Shaping an antibody Fv against YrzL

The surface this antibody Fv covers on the UPF0297 protein YrzL is made of helices and their adjoining loops. It mixes tyrosines and small side chains with a leucine, an aspartate and several basic residues.

Target sequence: MSSFDKTMKFNFSDDSAETNVNEVLITVYDALQEKGYNPINQIVGYLLSGDPAYIPRHRDARNLIRKLERDELIEELVKSYLEQHKEA

Starting heavy and light chains: VH: EVQLVQSGAEVKKPGASVKVSCKASGYTFAIHNIHWVRQAPGQGLEWIGGILPIISQTYYRRKFQGRVTMTADTSTSTVYMELSSLRSEDTAVYYCARRFVDPDLDGAYFDYWGQGTLVTVSS VL: DVQVTQSPSSLSASVGDRVTITCRSSQSSDDDDDVNDLSWYLHKPGKAPQLLIYDASIRASGVPDRFSGSGSGTDFTLTISSLQPEDFATYYCLQDFGLSITFGQGTKVEIK

Computed backbone of the complex, before any changes:
């Protein structure tokens, strides 16, 4: 989907945000694991503090995660967890 | 007013450990990383590692992995850095510094620093 | 490992002089990405380091406008447009490579 394409009445904004967060987190996870760190610990440190030092430049992970707002990341994680556990 | 107050100078023998404290005040201690930086005589500044107090999440420069341990006590707003298996080249002034992250800008930086703690390892 | 090299290592200058210090990161096969998270610090003996510039070009609060930073990629510059007596100190750049934060070796600015 092209940016700024308002002629298409697709609800891709929600799906696109989830997809973007998913792709970023998988890349960051893999980069951290390849560097020998616990990926969950480093991602949580970043989310809570915003300190980019938690995230390596390997595989462009640092630039990728910094392009997303941290509240956007947290929102998607909370939404995904609740959707999965509410079974509605 | 943000302040970081460190413990006093230490003299240690090779092979011993040292534990330096850094007491923070004037801000929300638990959610800001504190890092440690040292300067040996005649040398430049050297980064050691950092800790996020709320969950005690640490990350250390590879050079120090296995010798350094950082801990935090949120009830006293104090961070500790312990360096073990000391050698003469560990003689340095050790600084704690608050890592500030601007939510609207592109960077993180060390905005407030402790006064420094001289650790002397006599050989 | 990535190294951060400042140039020059030392310099002598007079009050009123324009001073330029450069900071360059080395490249390695595994970690040759440029780092844009660069800050500059001033350090005087017996005192804690003091933040001057962050994000390569933004002055910290209370830092005089004679201090300016520029650059991107692997090459960065700190400029003091008119050196003052209180500016004689050692200057460090710091680059954040993620999981590793590296200071340059320092540049000592001495009175001529």

Every structure and every change in binding here comes from computation, not measurement. Numbering runs sequentially along each chain, and binder residues are marked heavy or light. Each design makes replacements in the template, meaning the best design so far.

Q: Is predicted binding to YrzL lower or higher after heavy I31->T?

A: Higher. In CDR-H1, the isoleucine only grazes target L48 and S49, while the smaller threonine rests against target L48. The pose shifts too: the heavy L105 backbone gains a hydrogen bond to target R66, and light L99 trades target Y37 for A53. The benefit may come from this resettling. This design becomes the template.

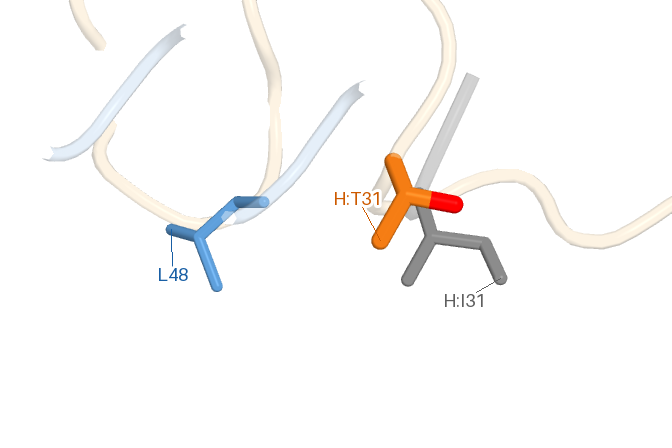
Heavy I31->T beside target L48, with the old side chain gray, the new one orange and the target blue. Throughout, dashed lines are the polar contacts of just the one model drawn; the description keeps to bonds found in a majority of the models.

Q: If we swap in light D30->M, does the binder hold on any differently?

A: Yes, it is predicted to lose hold. The CDR-L1 aspartate lies just within reach of target K35, and methionine finds no lasting partner. A loose attraction between opposite charges is probably lost. The template stays.

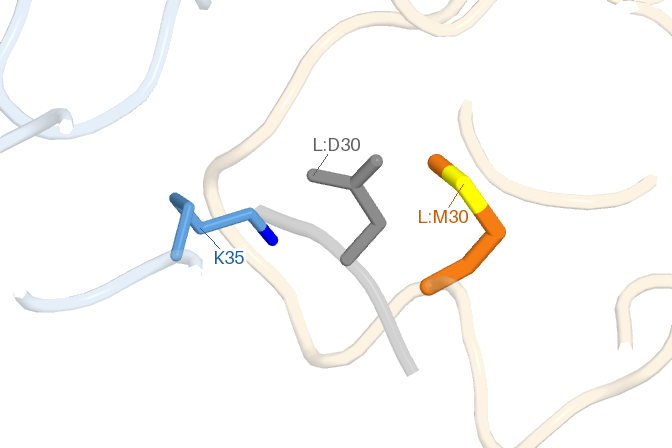
Light D30->M with target K35.

Q: How does heavy R99->S with heavy L105->A compare with the template?

A: It is expected to underperform by a wide margin. In the template's CDR-H3, heavy R99 forms a salt bridge with target D51, and the heavy L105 backbone bonds to target R66. The variant cannot be placed reliably, so its contacts are unknown. Serine cannot supply the charge pair, which makes it the likelier cause, though this design alone cannot separate the replacements.

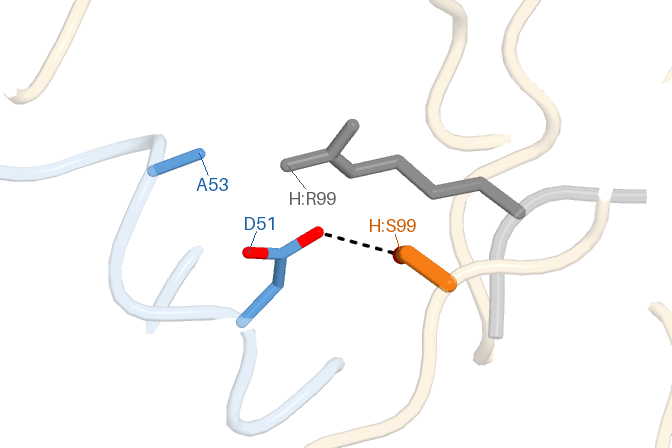
Heavy R99->S with target D51 and A53.

Q: Does modelled binding fall or rise after heavy Q57->K and light I101->R?

A: It falls sharply. Heavy Q57 in CDR-H2 lies against target N41, while light I101 in CDR-L3 has no stable contact with the target. No trustworthy pose emerges for the variant. Added positive charge may suit this partly basic surface poorly, but either replacement could be responsible. Neither is kept.

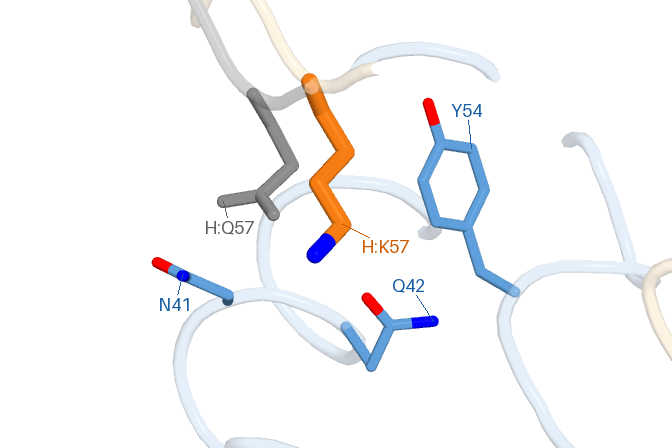
Heavy Q57->K with target N41, Q42 and Y54.

Q: With light L99->F swapped in, does the binder's hold change?

A: Yes, the computed hold weakens. Leucine at this CDR-L3 position sits against target A53 and Y54. Phenylalanine keeps target Y54 and reaches Y37 and Q42, but leaves A53. The rigid ring may fit less well beside that small residue, even though it reaches farther. Leucine stays.

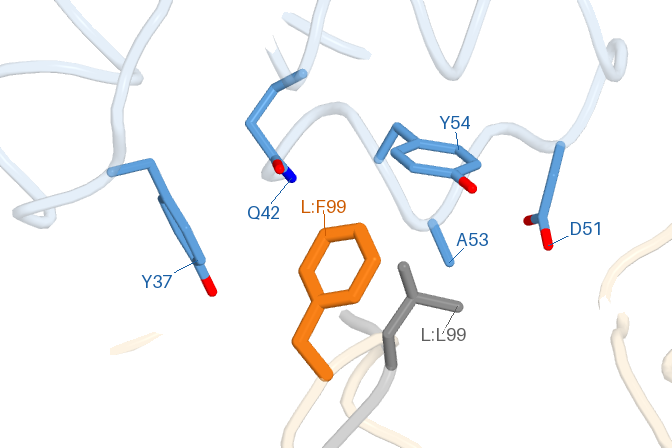
Light L99->F among target Y37, Q42, A53 and Y54.

Q: How do heavy V101->I and light D30->Y fare against the template?

A: They are predicted to underperform. Heavy V101 in CDR-H3 nestles against target G50, D51 and P52, and light D30 skims target K35. The new arrangement is uncertain. An extra methyl group could crowd a snug spot, while tyrosine removes the same charge that methionine does at light 30. Both are dropped.

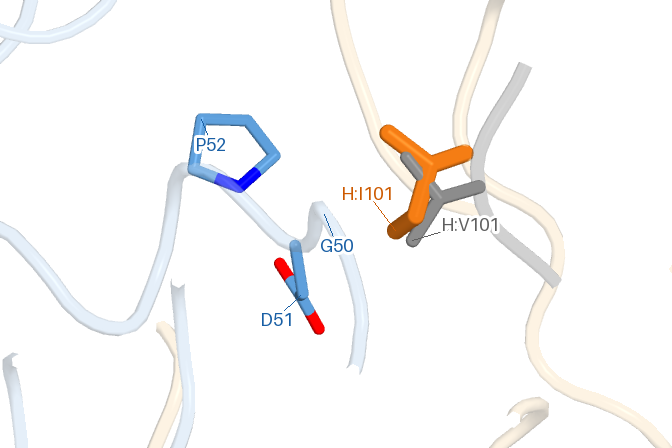
Heavy V101->I with target G50, D51 and P52.

Q: Is predicted binding lower or higher after heavy R99->E and heavy L105->A?

A: Lower. Glutamate still touches target D51, but like charges now meet where the salt bridge was, and light D96 also sits close to that aspartate. Alanine preserves the bond from heavy 105 to target R66, since it runs through the backbone. This points toward the charge reversal as the cost. The template is unchanged.

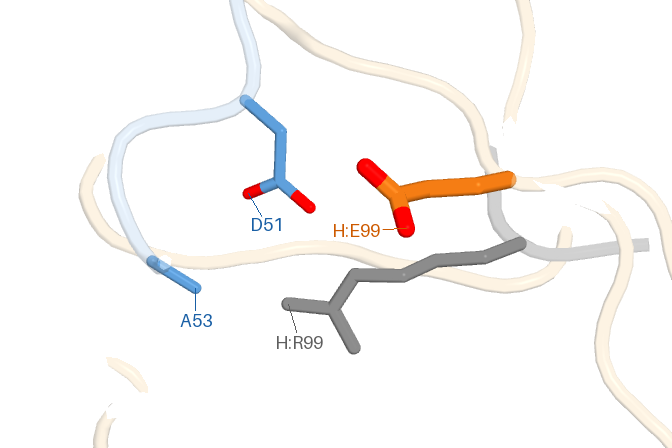
Heavy R99->E with target D51 and A53.

Q: If we swap in heavy R99->T and heavy L105->S, is the grip any different?

A: Yes, it is expected to loosen. Threonine only brushes target D51, with no salt bridge, and heavy 105 loses its bond to target R66. The binder shifts, letting heavy N33 hydrogen bond to target D51 but drawing heavy I54 off target L48. A neutral hydrogen bond apparently does not repay these losses, and the design is set aside.

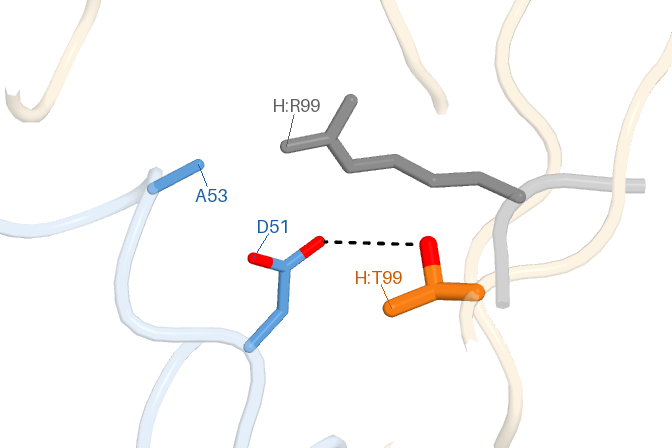
Heavy R99->T with target D51 and A53.

Q: How does light D96->I with light L99->W measure up to the template?

A: It falls short in the prediction. Light D96 in CDR-L3 has a faint contact with target A53, which isoleucine lacks. Tryptophan, like phenylalanine, keeps target Y54 but gives up A53, again suggesting that a ring fits poorly here. Heavy D106 gains salt bridges to target R57 and R62, yet the template stays ahead.

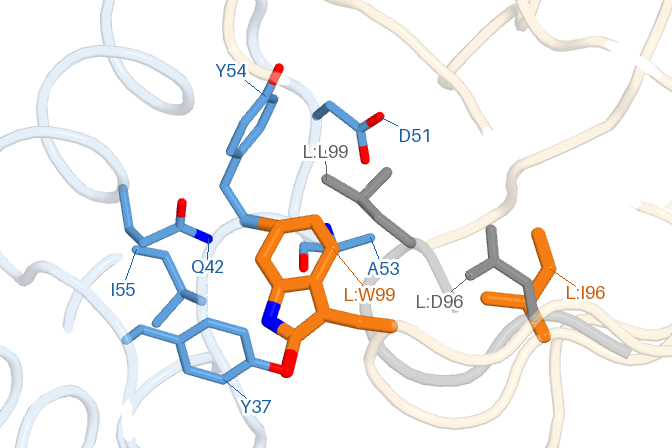
Light L99->W and light D96->I near target Y37, D51, A53 and Y54.

Q: Is computed binding weaker or stronger after heavy Y59->Q and light D31->H?

A: Weaker. Heavy Y59 in CDR-H2 hardly reaches target Y54, and light D31 in CDR-L1 is similarly marginal at target H58. With no dependable pose for the variant, these slight contacts do not explain the loss. Neither replacement carries forward.

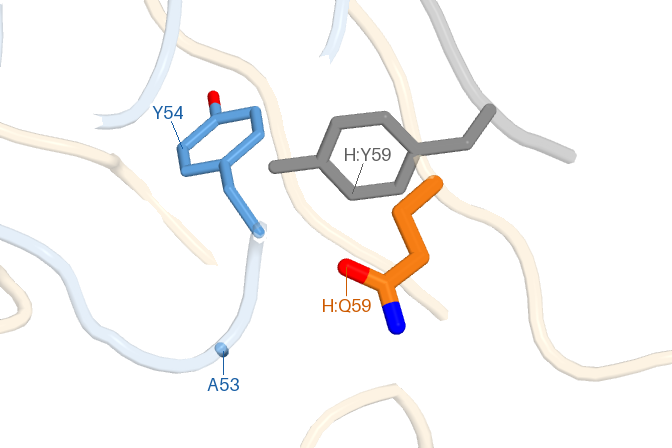
Heavy Y59->Q with target A53 and Y54.

Q: Does swapping in heavy L105->W and light V35->E alter the binder's hold?

A: Not really; the prediction is about the same. Heavy 105 loses its backbone bond to target R66, and light 35 in CDR-L1 loses a glancing contact with target R57. Neither new residue engages the target steadily, which suggests that the old contacts contribute little. The template is retained.

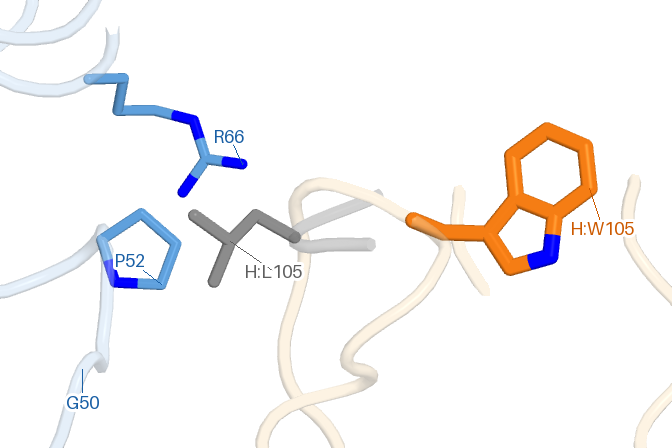
Heavy L105->W with target G50, P52 and R66.

Q: How do light V35->D and light L99->I compare with the template?

A: They are expected to do worse. In the template, light V35 grazes target R57 and light L99 leans on target A53 and Y54, but the variant has no clear placement. Isoleucine branches closer to the backbone than leucine and may spoil that fit, although the aspartate could also matter. Both are discarded.

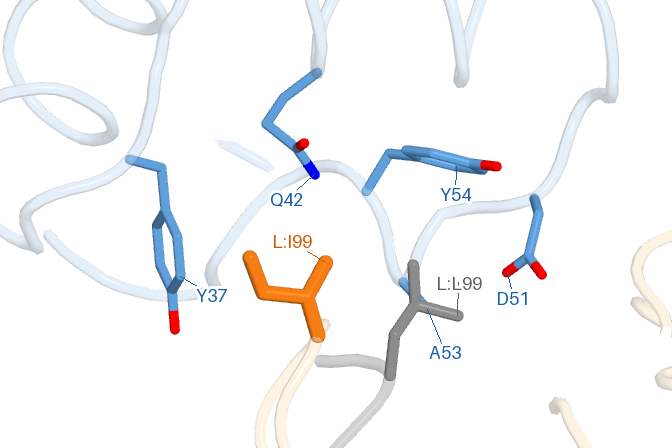
Light L99->I near target Y37, D51, A53 and Y54.

Q: Is predicted binding lower or higher after heavy R99->S alone?

A: Much lower. The arginine that presses on target D51 and pairs with its charge is gone, and no reliable pose remains. This replacement is thus enough for a large loss without any change at heavy 105. Every replacement of heavy R99 fits the inference that its salt bridge anchors the binder, though the contacts do not explain why serine fares worst. Arginine stays.

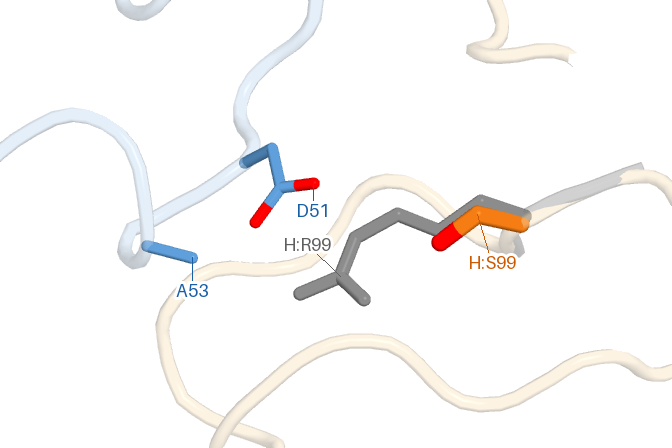
Heavy R99->S laid onto the earlier design's pose, with target D51 and A53.

Q: If we swap in light D96->L and light L99->M, does the binder hold on differently?

A: Yes, it is predicted to hold on better. Methionine keeps the old contacts with target A53 and Y54 and adds D51, while light L96 has no steady partner. The heavy P103 backbone gains a bond to target R66, and heavy D106 pairs with target R62 as light D37 releases target R57 and R62. A flexible side chain may fit where rings do not, and removing an acid near target D51 may help, but the effects cannot be separated. Both replacements enter the template.

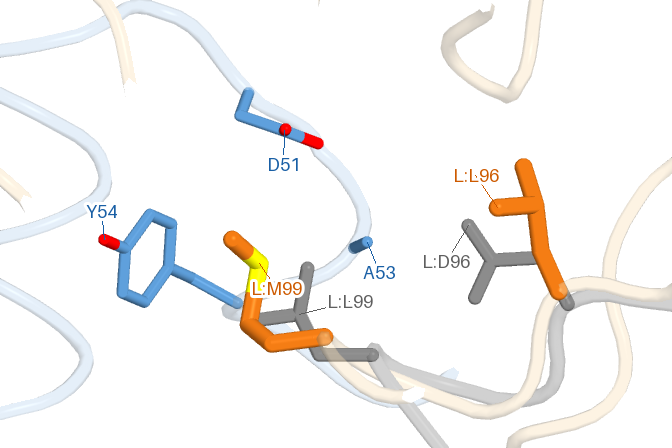
Light L99->M and light D96->L with target D51, A53 and Y54.

Q: How does heavy Y59->R with heavy G107->R perform against this template?

A: It is predicted to outperform it. At heavy 59, a faint touch on target Y54 gives way to a hydrogen bond with target Q42, whose amide suits a long donor such as arginine. Heavy 107 in CDR-H3 loses its slight contact with target P52, but its neighbours adjust: heavy P103 meets target G50, heavy D106 meets target P52, and heavy D104 takes over the backbone bond to target R66. Either replacement could supply the gain, and both are kept.

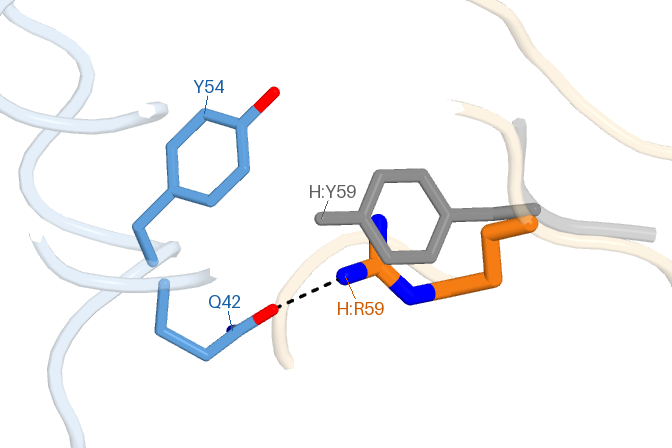
Heavy Y59->R with target Q42 and Y54.

The best design overall carries heavy I31->T, Y59->R and G107->R with light D96->L and L99->M. It is predicted to bind far better than the start, and its interface is modelled with confidence.

Final sequences: VH: EVQLVQSGAEVKKPGASVKVSCKASGYTFATHNIHWVRQAPGQGLEWIGGILPIISQTRYRRKFQGRVTMTADTSTSTVYMELSSLRSEDTAVYYCARRFVDPDLDRAYFDYWGQGTLVTVSS VL: DVQVTQSPSSLSASVGDRVTITCRSSQSSDDDDDVNDLSWYLHKPGKAPQLLIYDASIRASGVPDRFSGSGSGTDFTLTISSLQPEDFATYYCLQLFGMSITFGQGTKVEIK

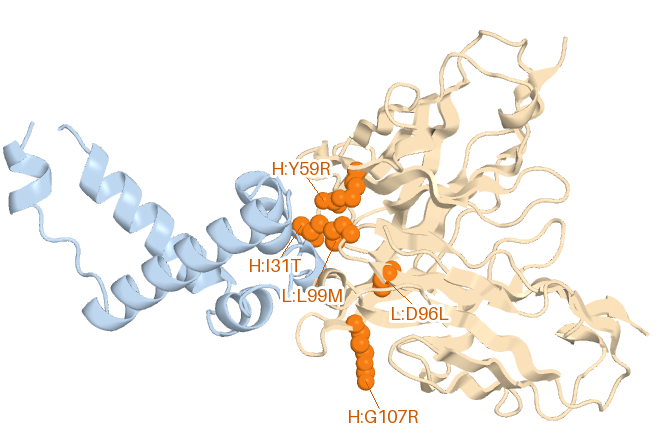
The whole final complex, with the target pale blue, the binder pale orange and the side chains that differ from the start as orange spheres.

Against YrzL, the predictions most clearly favor arginine at heavy 99, paired with target D51. They also favor a flexible, nonpolar side chain at light 99 against target A53 and Y54, with methionine doing best when accompanied by leucine at light 96. Threonine is preferred to isoleucine at heavy 31, and a long hydrogen bond donor at heavy 59 appears to suit target Q42, at least alongside heavy R107.

Around this core, the modelled interface uses nonpolar heavy I54 and I55 on target L48, polar heavy N33 and Q57 on target Y54, and acidic heavy D106 and light D33 on the target's basic residues. The predictions argue against small or acidic residues at heavy 99, aromatic rings at light 99 and loss of the acid at light 30.